# Changes to an antibody Fv against Crooked neck protein

The target was Crooked neck protein from Pentapetalae.

Target sequence: MGSSCYSLPRVDQLWYKYIHMEEMLGNVAGARYIFWRWMTWMPDQHGWLSYIKFELRYNEIDKARAIFKRFVQCHPKVSAWIRFAKFEMENGEIERGRNCYERAVEKLADDEDAKRLLVVFPEFEDKFKDGQAKEV

Starting Fv, numbered sequentially along each chain: VH: QVQLKESGPGLVAPSQSLSITCTVSGFYIRYLGVHWVRQPPGKGLEWLGVISRKGETTYNSALMSRVSISKDNSKSQVFLKMKSLQTDDTAMYYCARGFYIKKRSANEIDYWGQGTSVTVSS VL: QAVVTQESALTTSPGETVTLTCRSSTGAVTTSNYANWVQEKPDHLFTGLIGGTSNRVPGVPARFSGSLIGDKAALTITGAQTEDEAIYFCALNYNGRVVFGGGTKLTVL

The two are predicted to dock like this:
């Protein structure tokens, strides 16, 4: 159990259904609390991404960033760091996005997928440099 | 298309300094390192140094008192400076792209410039 | 200062397999030396082939492979072609400093 991040799929579906019900009832604070409790059970990456998407629906950029920081620790994959960088770049935080490259390279240098960073980050630079001029 | 192009003075007098500019396109030196290498006439390759994506430099130990590498990320330019040139510094000078990760500063040297000729003579 | 030694010349024929070697004066070549192989063709045309001992640069033909054989780094050309006639340099990394070998002239007859 400890610090490992693993999925219990049937439990994850129950958490998601509970959150969905609270949102249908207009109880955003309740839904947020349930997401917070769910993450302490170390769900798979889809659970984390659902939590991020929830906070983004309510324009909670700082909360979404805090969740991304936990997400990349629990799921230390090149794809997770790329998603985090894209989030930062889309929100005009170009230097934070560039920093994701540095942290990913340091932690995942020997990963077979590390060379994807060399493809994706130039694309981010081309799309998102200057921040406000290229919002999507 | 990844391209690197060196631009230098061509002819330099002995004891003077050399400045060469490497202008790159098709990649960002913010994410990749750049090496400098020279080839004296009829001889093999001599590595001069590298500048990392973060601006950290490492030099050939035999030349490090005379060589300086710097860059400007926004202009996509990398600069080689050498001082106290002598006739045996006559060579083709190249910049080349390197994939730099903290533990692997010269892991891959893939794209090379066409080179620029530097002759040191009076 | 480390010295990197390569065969001065090798001759092969089209379709043959040829192996070029790269020796370090400091001892056995390991993956920590991140061996690189670079091809020089006429008019100072340099092309990276292999980095990090065995990682083929994108676009390089599959007939080129890198490995460690005994105490040396090796570049193997499986099924050599006439256009492979060139000078091949290896480079070894010593704690961030790169040393090139003298180059191997490969002739394909």

Nothing was measured experimentally; all structures and binding effects were computational predictions.

## Round 1

Predicted affinity after heavy-chain F99W/Y100G and light-chain A35P stood far above that of the starting design. The start had no reliable placement on the target, whereas now heavy-chain W99 in CDR-H3 rested against target L118, which G100 also grazed. Light-chain P35 made no lasting contact. A broad indole suits an exposed leucine, and glycine may have given the loop room, but the changes could not be credited separately. This variant became the current lead.

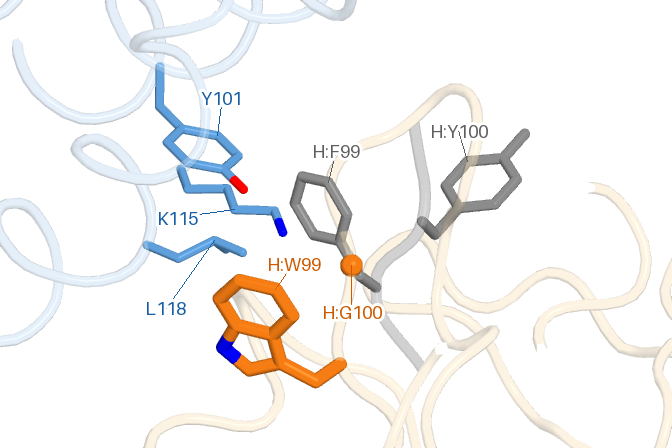
Heavy-chain F99W/Y100G, with old side chains in gray, new ones in orange and target Y101, K115 and L118 in blue. Throughout, dashed lines are the polar contacts of just the one model drawn; the text counts only contacts that most of the models share.

## Round 2

What heavy-chain Y31I produced was much weaker predicted binding. In CDR-H1, the tyrosine had lain against target Y101, F121 and E125 and hydrogen-bonded to E125. With isoleucine, the Fv had no dependable binding mode. This patch probably needed more than hydrophobic bulk, since tyrosine offers both a ring for the aromatic residues and a donor for the carboxylate. The change was dropped.

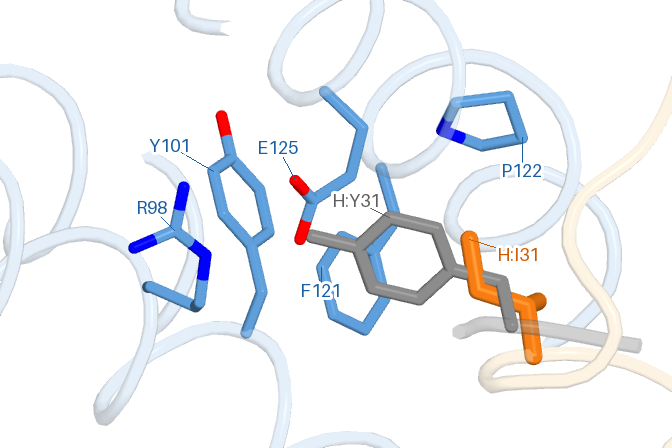
Heavy-chain Y31I beside target Y101, F121 and E125.

## Round 3

When heavy-chain Y28N/Y31K/R53Y went into the binder, modelled affinity fell sharply. Heavy-chain Y28 had covered target P122, E125 and D126, with a hydrogen bond to D126. Heavy-chain R53, in CDR-H2, had leaned on target Y101 and formed a salt bridge with E102. Removing both CDR-H1 rings along with that charge pair plausibly explained why the variant found no settled position. The current lead was kept.

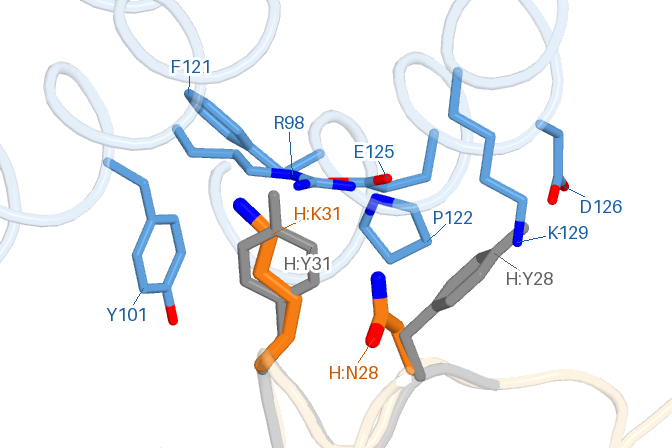
Heavy-chain Y28N/Y31K laid onto the earlier design's pose, near target Y101, F121, P122, E125 and D126.

## Round 4

On this prediction, heavy-chain R30A/R53Y/K54R made binding far weaker, and the set was discarded. Heavy-chain R30 had pressed against target R98 despite their like charges, while heavy-chain K54 had only brushed target E102. The variant's placement was uncertain. Any relief from removing the repulsion may have been outweighed by lost packing and by tyrosine's inability to replace the salt bridge from heavy-chain R53 to target E102.

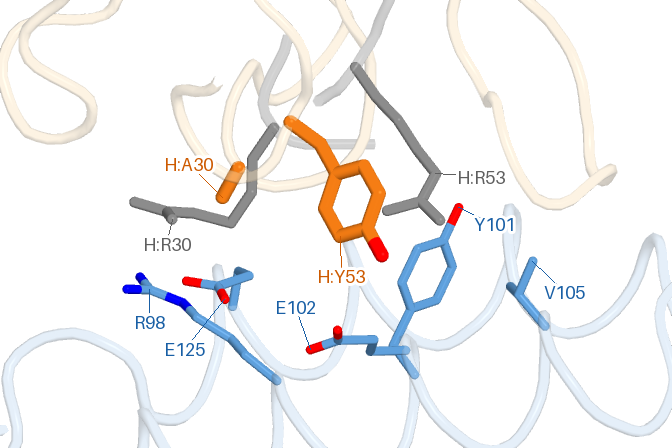
Heavy-chain R30A/R53Y with target R98, Y101 and E102.

## Round 5

The computed verdict on heavy-chain Y31Q was greatly worsened binding, and the current lead stayed. No convincing complex formed. Glutamine can donate a hydrogen bond, as the tyrosine had to target E125, but has no ring to set against target Y101 and F121. Taken with the isoleucine result, this suggested that neither polarity nor aliphatic bulk was enough here.

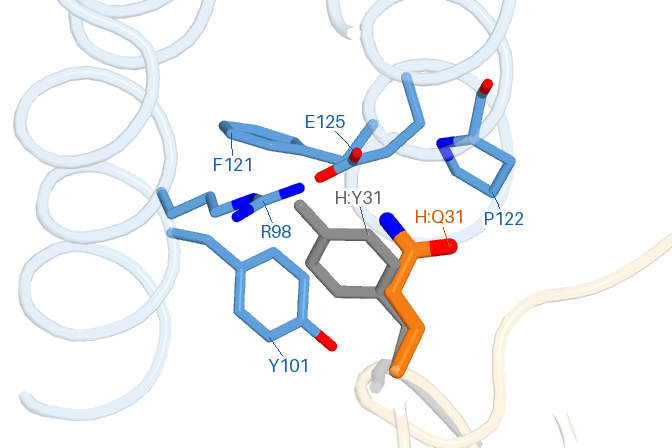
Heavy-chain Y31Q superimposed on the earlier design's pose, beside target Y101, F121 and E125.

## Round 6

Expected affinity after heavy-chain Y31L/G100A/I101L stood far below that of the current lead. Heavy-chain I101 had nestled among target V105, A114, L117 and L118, a nonpolar helical surface. Leucine kept that chemistry with different branching, and alanine added a methyl next door. The variant lacked a trustworthy orientation and was set aside. Losing heavy-chain Y31 could have sufficed, so the effect of the CDR-H3 changes remained unclear.

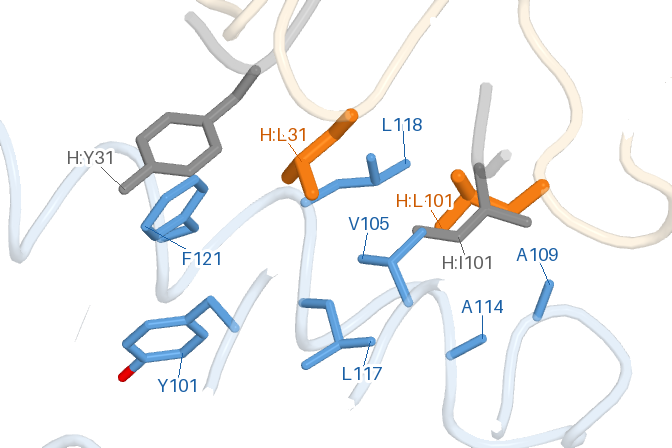
Heavy-chain Y31L/I101L among target Y101, V105, A114, L117, L118 and F121.

## Round 7

Heavy-chain R104D produced tighter predicted binding to the target. Neither the arginine nor the aspartate at this CDR-H3 position made a persistent target contact, so the contacts did not explain the gain. Reversing the charge might have altered the loop's preferred shape or its longer-range electrostatics. The change was carried into the current lead.

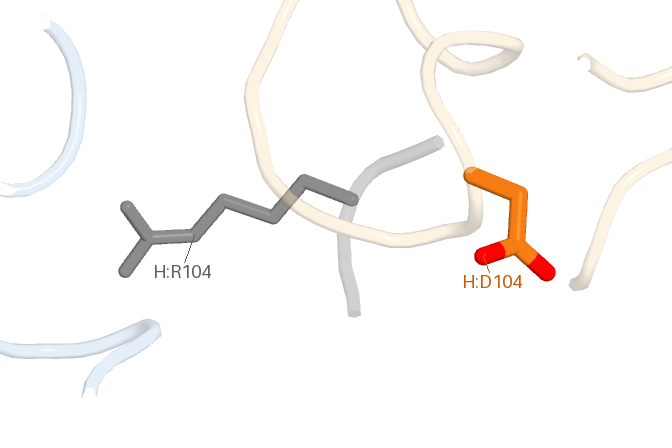
Heavy-chain R104D, with the old binder laid onto the new pose and no target residue near enough to draw.

## Round 8

With heavy-chain G33A/W99L/K102L in the binder, computed affinity fell steeply. Heavy-chain K102 had formed a salt bridge with target D110, whereas leucine merely skimmed the target loop at A109 and D110. Heavy-chain L99 still met target L118, and heavy-chain position 33 made no stable contact either way. The backbone of heavy-chain Y31 gained a hydrogen bond to target Y101, but this apparently could not offset the lost charge pair, the smaller side chain at 99, or both. None of the changes was kept.

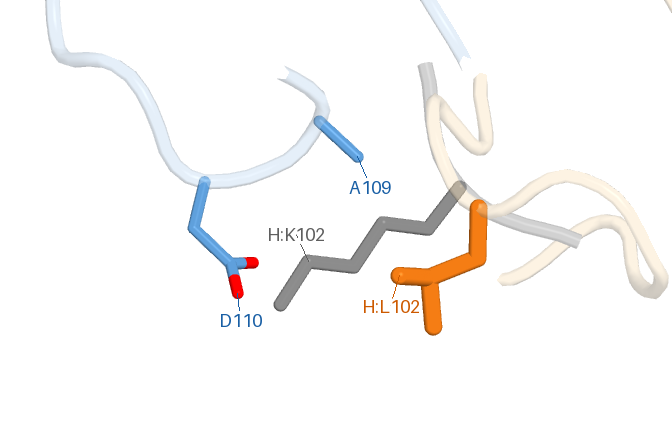
Heavy-chain K102L next to target A109 and D110.

## Round 9

By prediction, heavy-chain N107G made binding weaker, so the current lead was unchanged. This CDR-H3 position had no consistent contact with the target before or after, leaving no direct explanation at the interface. Glycine allows more backbone conformations and may have loosened the loop in this setting.

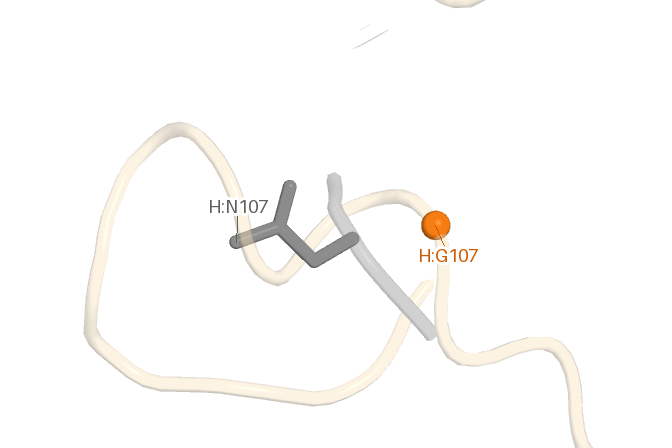
Heavy-chain N107G, with no target residue close enough to show.

## Round 10

The verdict on heavy-chain G100F/K102L with light-chain P35A was much poorer predicted binding. The variant had no well-defined docking and was dropped. Leucine again could not form the salt bridge to target D110, and phenylalanine put a large ring where glycine had just reached target L118, possibly crowding the loop. The light-chain reversion removed a proline with no regular target contact, and its share was unknown.

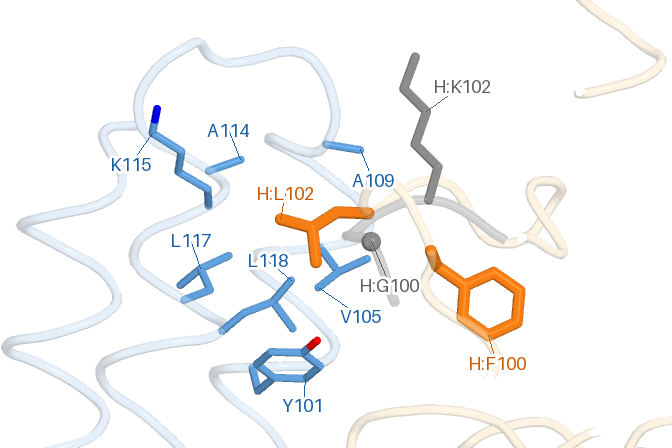
Heavy-chain G100F/K102L near target A109, A114, K115 and L118.

## Round 11

Modelled affinity after heavy-chain Y28I/G100W and light-chain N55Y stood far below that of the current lead, which was retained. Isoleucine's side chain could not hydrogen-bond to target D126 as a tyrosine can, and tryptophan may have been too bulky near target L118. Light-chain N55, in CDR-L2, had made only glancing contact with target K115. With no credible bound arrangement for the variant, these effects could not be separated.

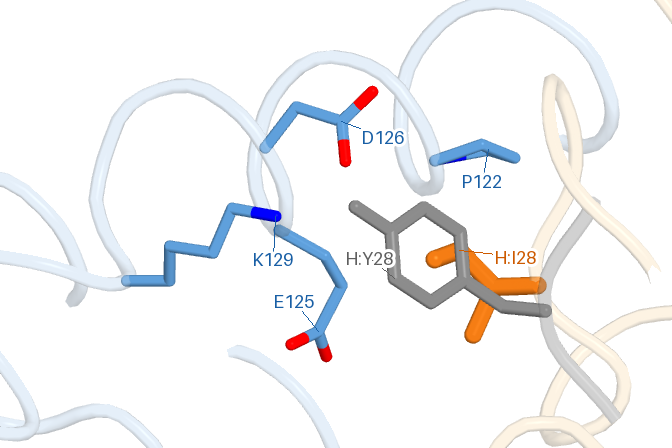
Heavy-chain Y28I beside target P122, E125, D126 and K129.

## Round 12

What heavy-chain Y31F/L32V/S105A produced was far weaker computed binding. The Fv could no longer be placed reliably, and the set was rejected. Phenylalanine kept a ring for target Y101 and F121 but lacked a hydroxyl for E125. Heavy-chain L32 and S105 had each only grazed target L118, which made the missing hydroxyl a reasonable suspect, although either of the other changes could have reshaped a loop.

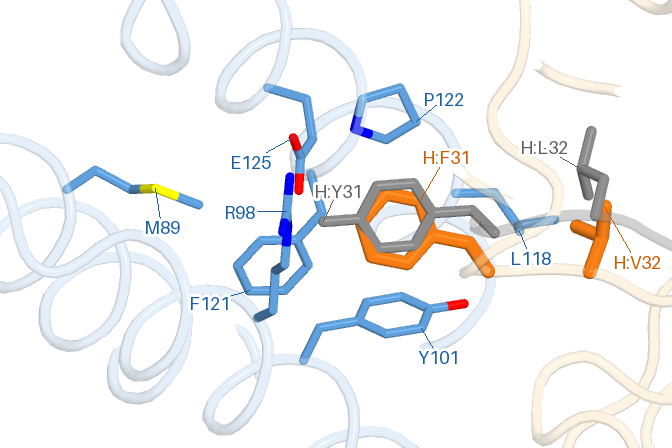
Heavy-chain Y31F/L32V with target Y101, L118, F121 and E125.

## Round 13

When heavy-chain Y31H/L32S/G100D was introduced, predicted affinity dropped a long way. Histidine is aromatic and can hydrogen-bond, but it may have been too short to span target Y101, F121 and E125 as tyrosine had. Serine and aspartate brought polarity and charge to positions bordering the nonpolar target L118. No clear binding mode remained, and the current lead stood.

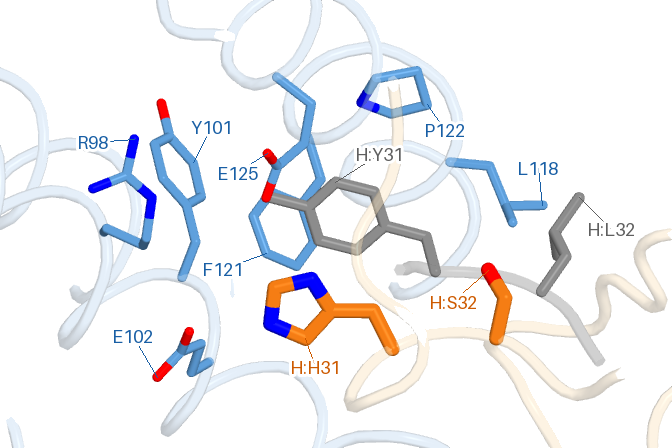
Heavy-chain Y31H/L32S near target Y101, L118, F121 and E125.

## Round 14

On this prediction, heavy-chain R30Y/R53S/I101F made binding much weaker. In the current lead, heavy-chain R30 formed a salt bridge with target E125 while still lying against target R98, so its charge was not purely a liability. The changes removed that bridge and the one from heavy-chain R53 to target E102. Phenylalanine may also have fitted poorly among target V105, A114, L117 and L118. The variant had no secure placement and was not kept.

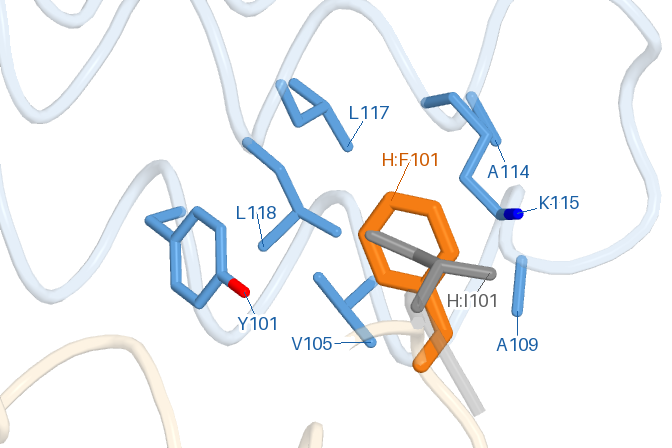
Heavy-chain I101F among target V105, A114, L117 and L118.

## Round 15

The modelled verdict on heavy-chain I101E was severely worsened binding. Glutamate put a carboxylate where isoleucine had sat against target V105, A114, L117 and L118, and the complex lost its defined geometry. Those side chains offer nothing to repay stripping water from a charge, so this single change pointed to a need for a nonpolar residue. The current lead kept its isoleucine.

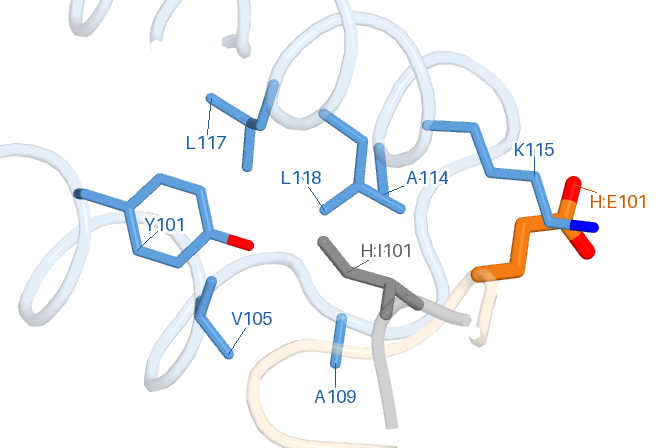
Heavy-chain I101E overlaid on the earlier design's pose, with target V105, A114, L117 and L118.

## Round 16

Predicted affinity after heavy-chain I29L/G98I/N107G stood above that of the current lead. None of these positions held a steady target contact before or after, but their neighbours engaged more closely. Heavy-chain L32 now sat firmly against target L118, and heavy-chain W99 extended its packing to target K115 and V119, suggesting an indirect adjustment of CDR-H1 and CDR-H3. Since N107G alone had been unfavorable, the gain probably depended on I29L, G98I or the combination. The whole set entered the current lead.

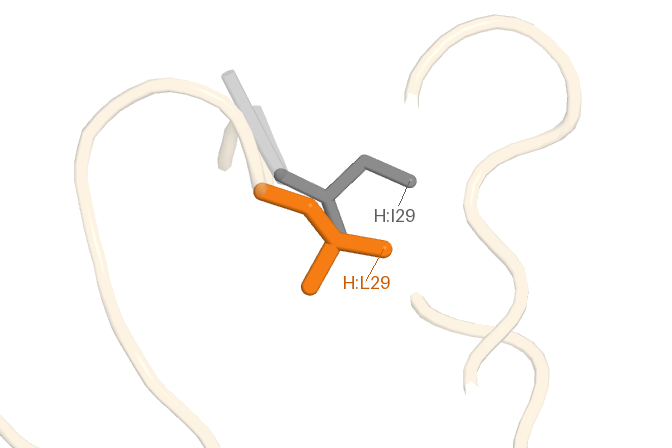
Heavy-chain I29L, with no target residue within drawing range.

## Round 17

Heavy-chain Y28H/L32H/G100M produced far weaker expected binding. Heavy-chain H28 kept the hydrogen bond to target D126 and still lay against P122 and E125, but lost the packing with D126. Heavy-chain H32 only brushed target L118, and heavy-chain M100 engaged it no better than glycine had. Heavy-chain W99 also lost its hold on target K115 and V119. A new salt bridge from heavy-chain K54 to target E102 apparently did not make up for the looser packing, and the changes were dropped.

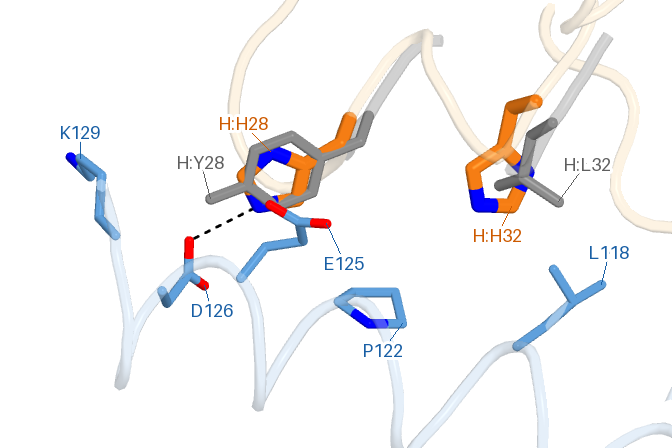
Heavy-chain Y28H/L32H beside target L118, P122, E125 and D126.

## The resulting design and what the predictions favored

The best design came from round 16. It carried heavy-chain I29L/G98I/F99W/Y100G/R104D/N107G and light-chain A35P, had a confidently modelled interface, and was predicted to bind far better than the start.

Final sequence: VH: QVQLKESGPGLVAPSQSLSITCTVSGFYLRYLGVHWVRQPPGKGLEWLGVISRKGETTYNSALMSRVSISKDNSKSQVFLKMKSLQTDDTAMYYCARIWGIKKDSAGEIDYWGQGTSVTVSS VL: QAVVTQESALTTSPGETVTLTCRSSTGAVTTSNYPNWVQEKPDHLFTGLIGGTSNRVPGVPARFSGSLIGDKAALTITGAQTEDEAIYFCALNYNGRVVFGGGTKLTVL

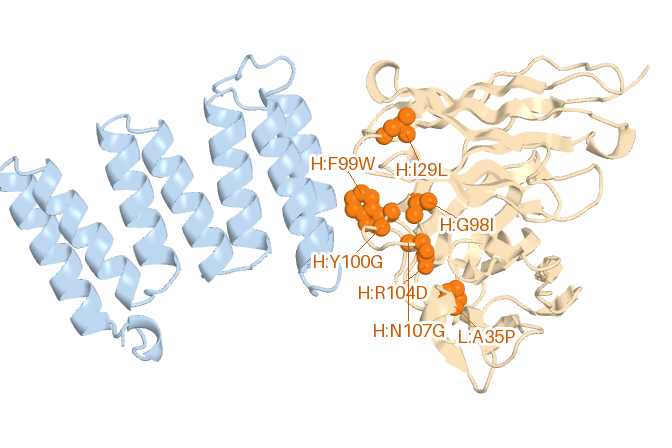
The whole final complex, with the target pale blue, the binder pale orange and side chains that differ from the start as orange spheres.

The predictions favored an interface carried by the heavy chain, with nonpolar side chains around target L118. Heavy-chain I101 supplied aliphatic packing against target V105, A114, L117 and L118. Heavy-chain W99 spread its ring over target K115, L118 and V119, and heavy-chain L32 also met L118.

Where the target's helices mixed rings with acids, tyrosine was favored. Heavy-chain Y31 lay on target Y101 and F121 and hydrogen-bonded to E125, while heavy-chain Y28 lay on target P122 and hydrogen-bonded to D126. Complementary charges completed the site, with heavy-chain R53, K102 and E108 pairing with target E102, D110 and K115, respectively.

The clearest things to avoid, on these predictions, were replacing heavy-chain Y31 and putting an acid at heavy-chain position 101. Evidence from combined changes alone also argued against replacing heavy-chain Y28, removing the charge of R53 or K102, making L32 polar or enlarging G100. The predictions favored keeping those side chains and seeking further gains at nearby loop positions that did not themselves touch the target.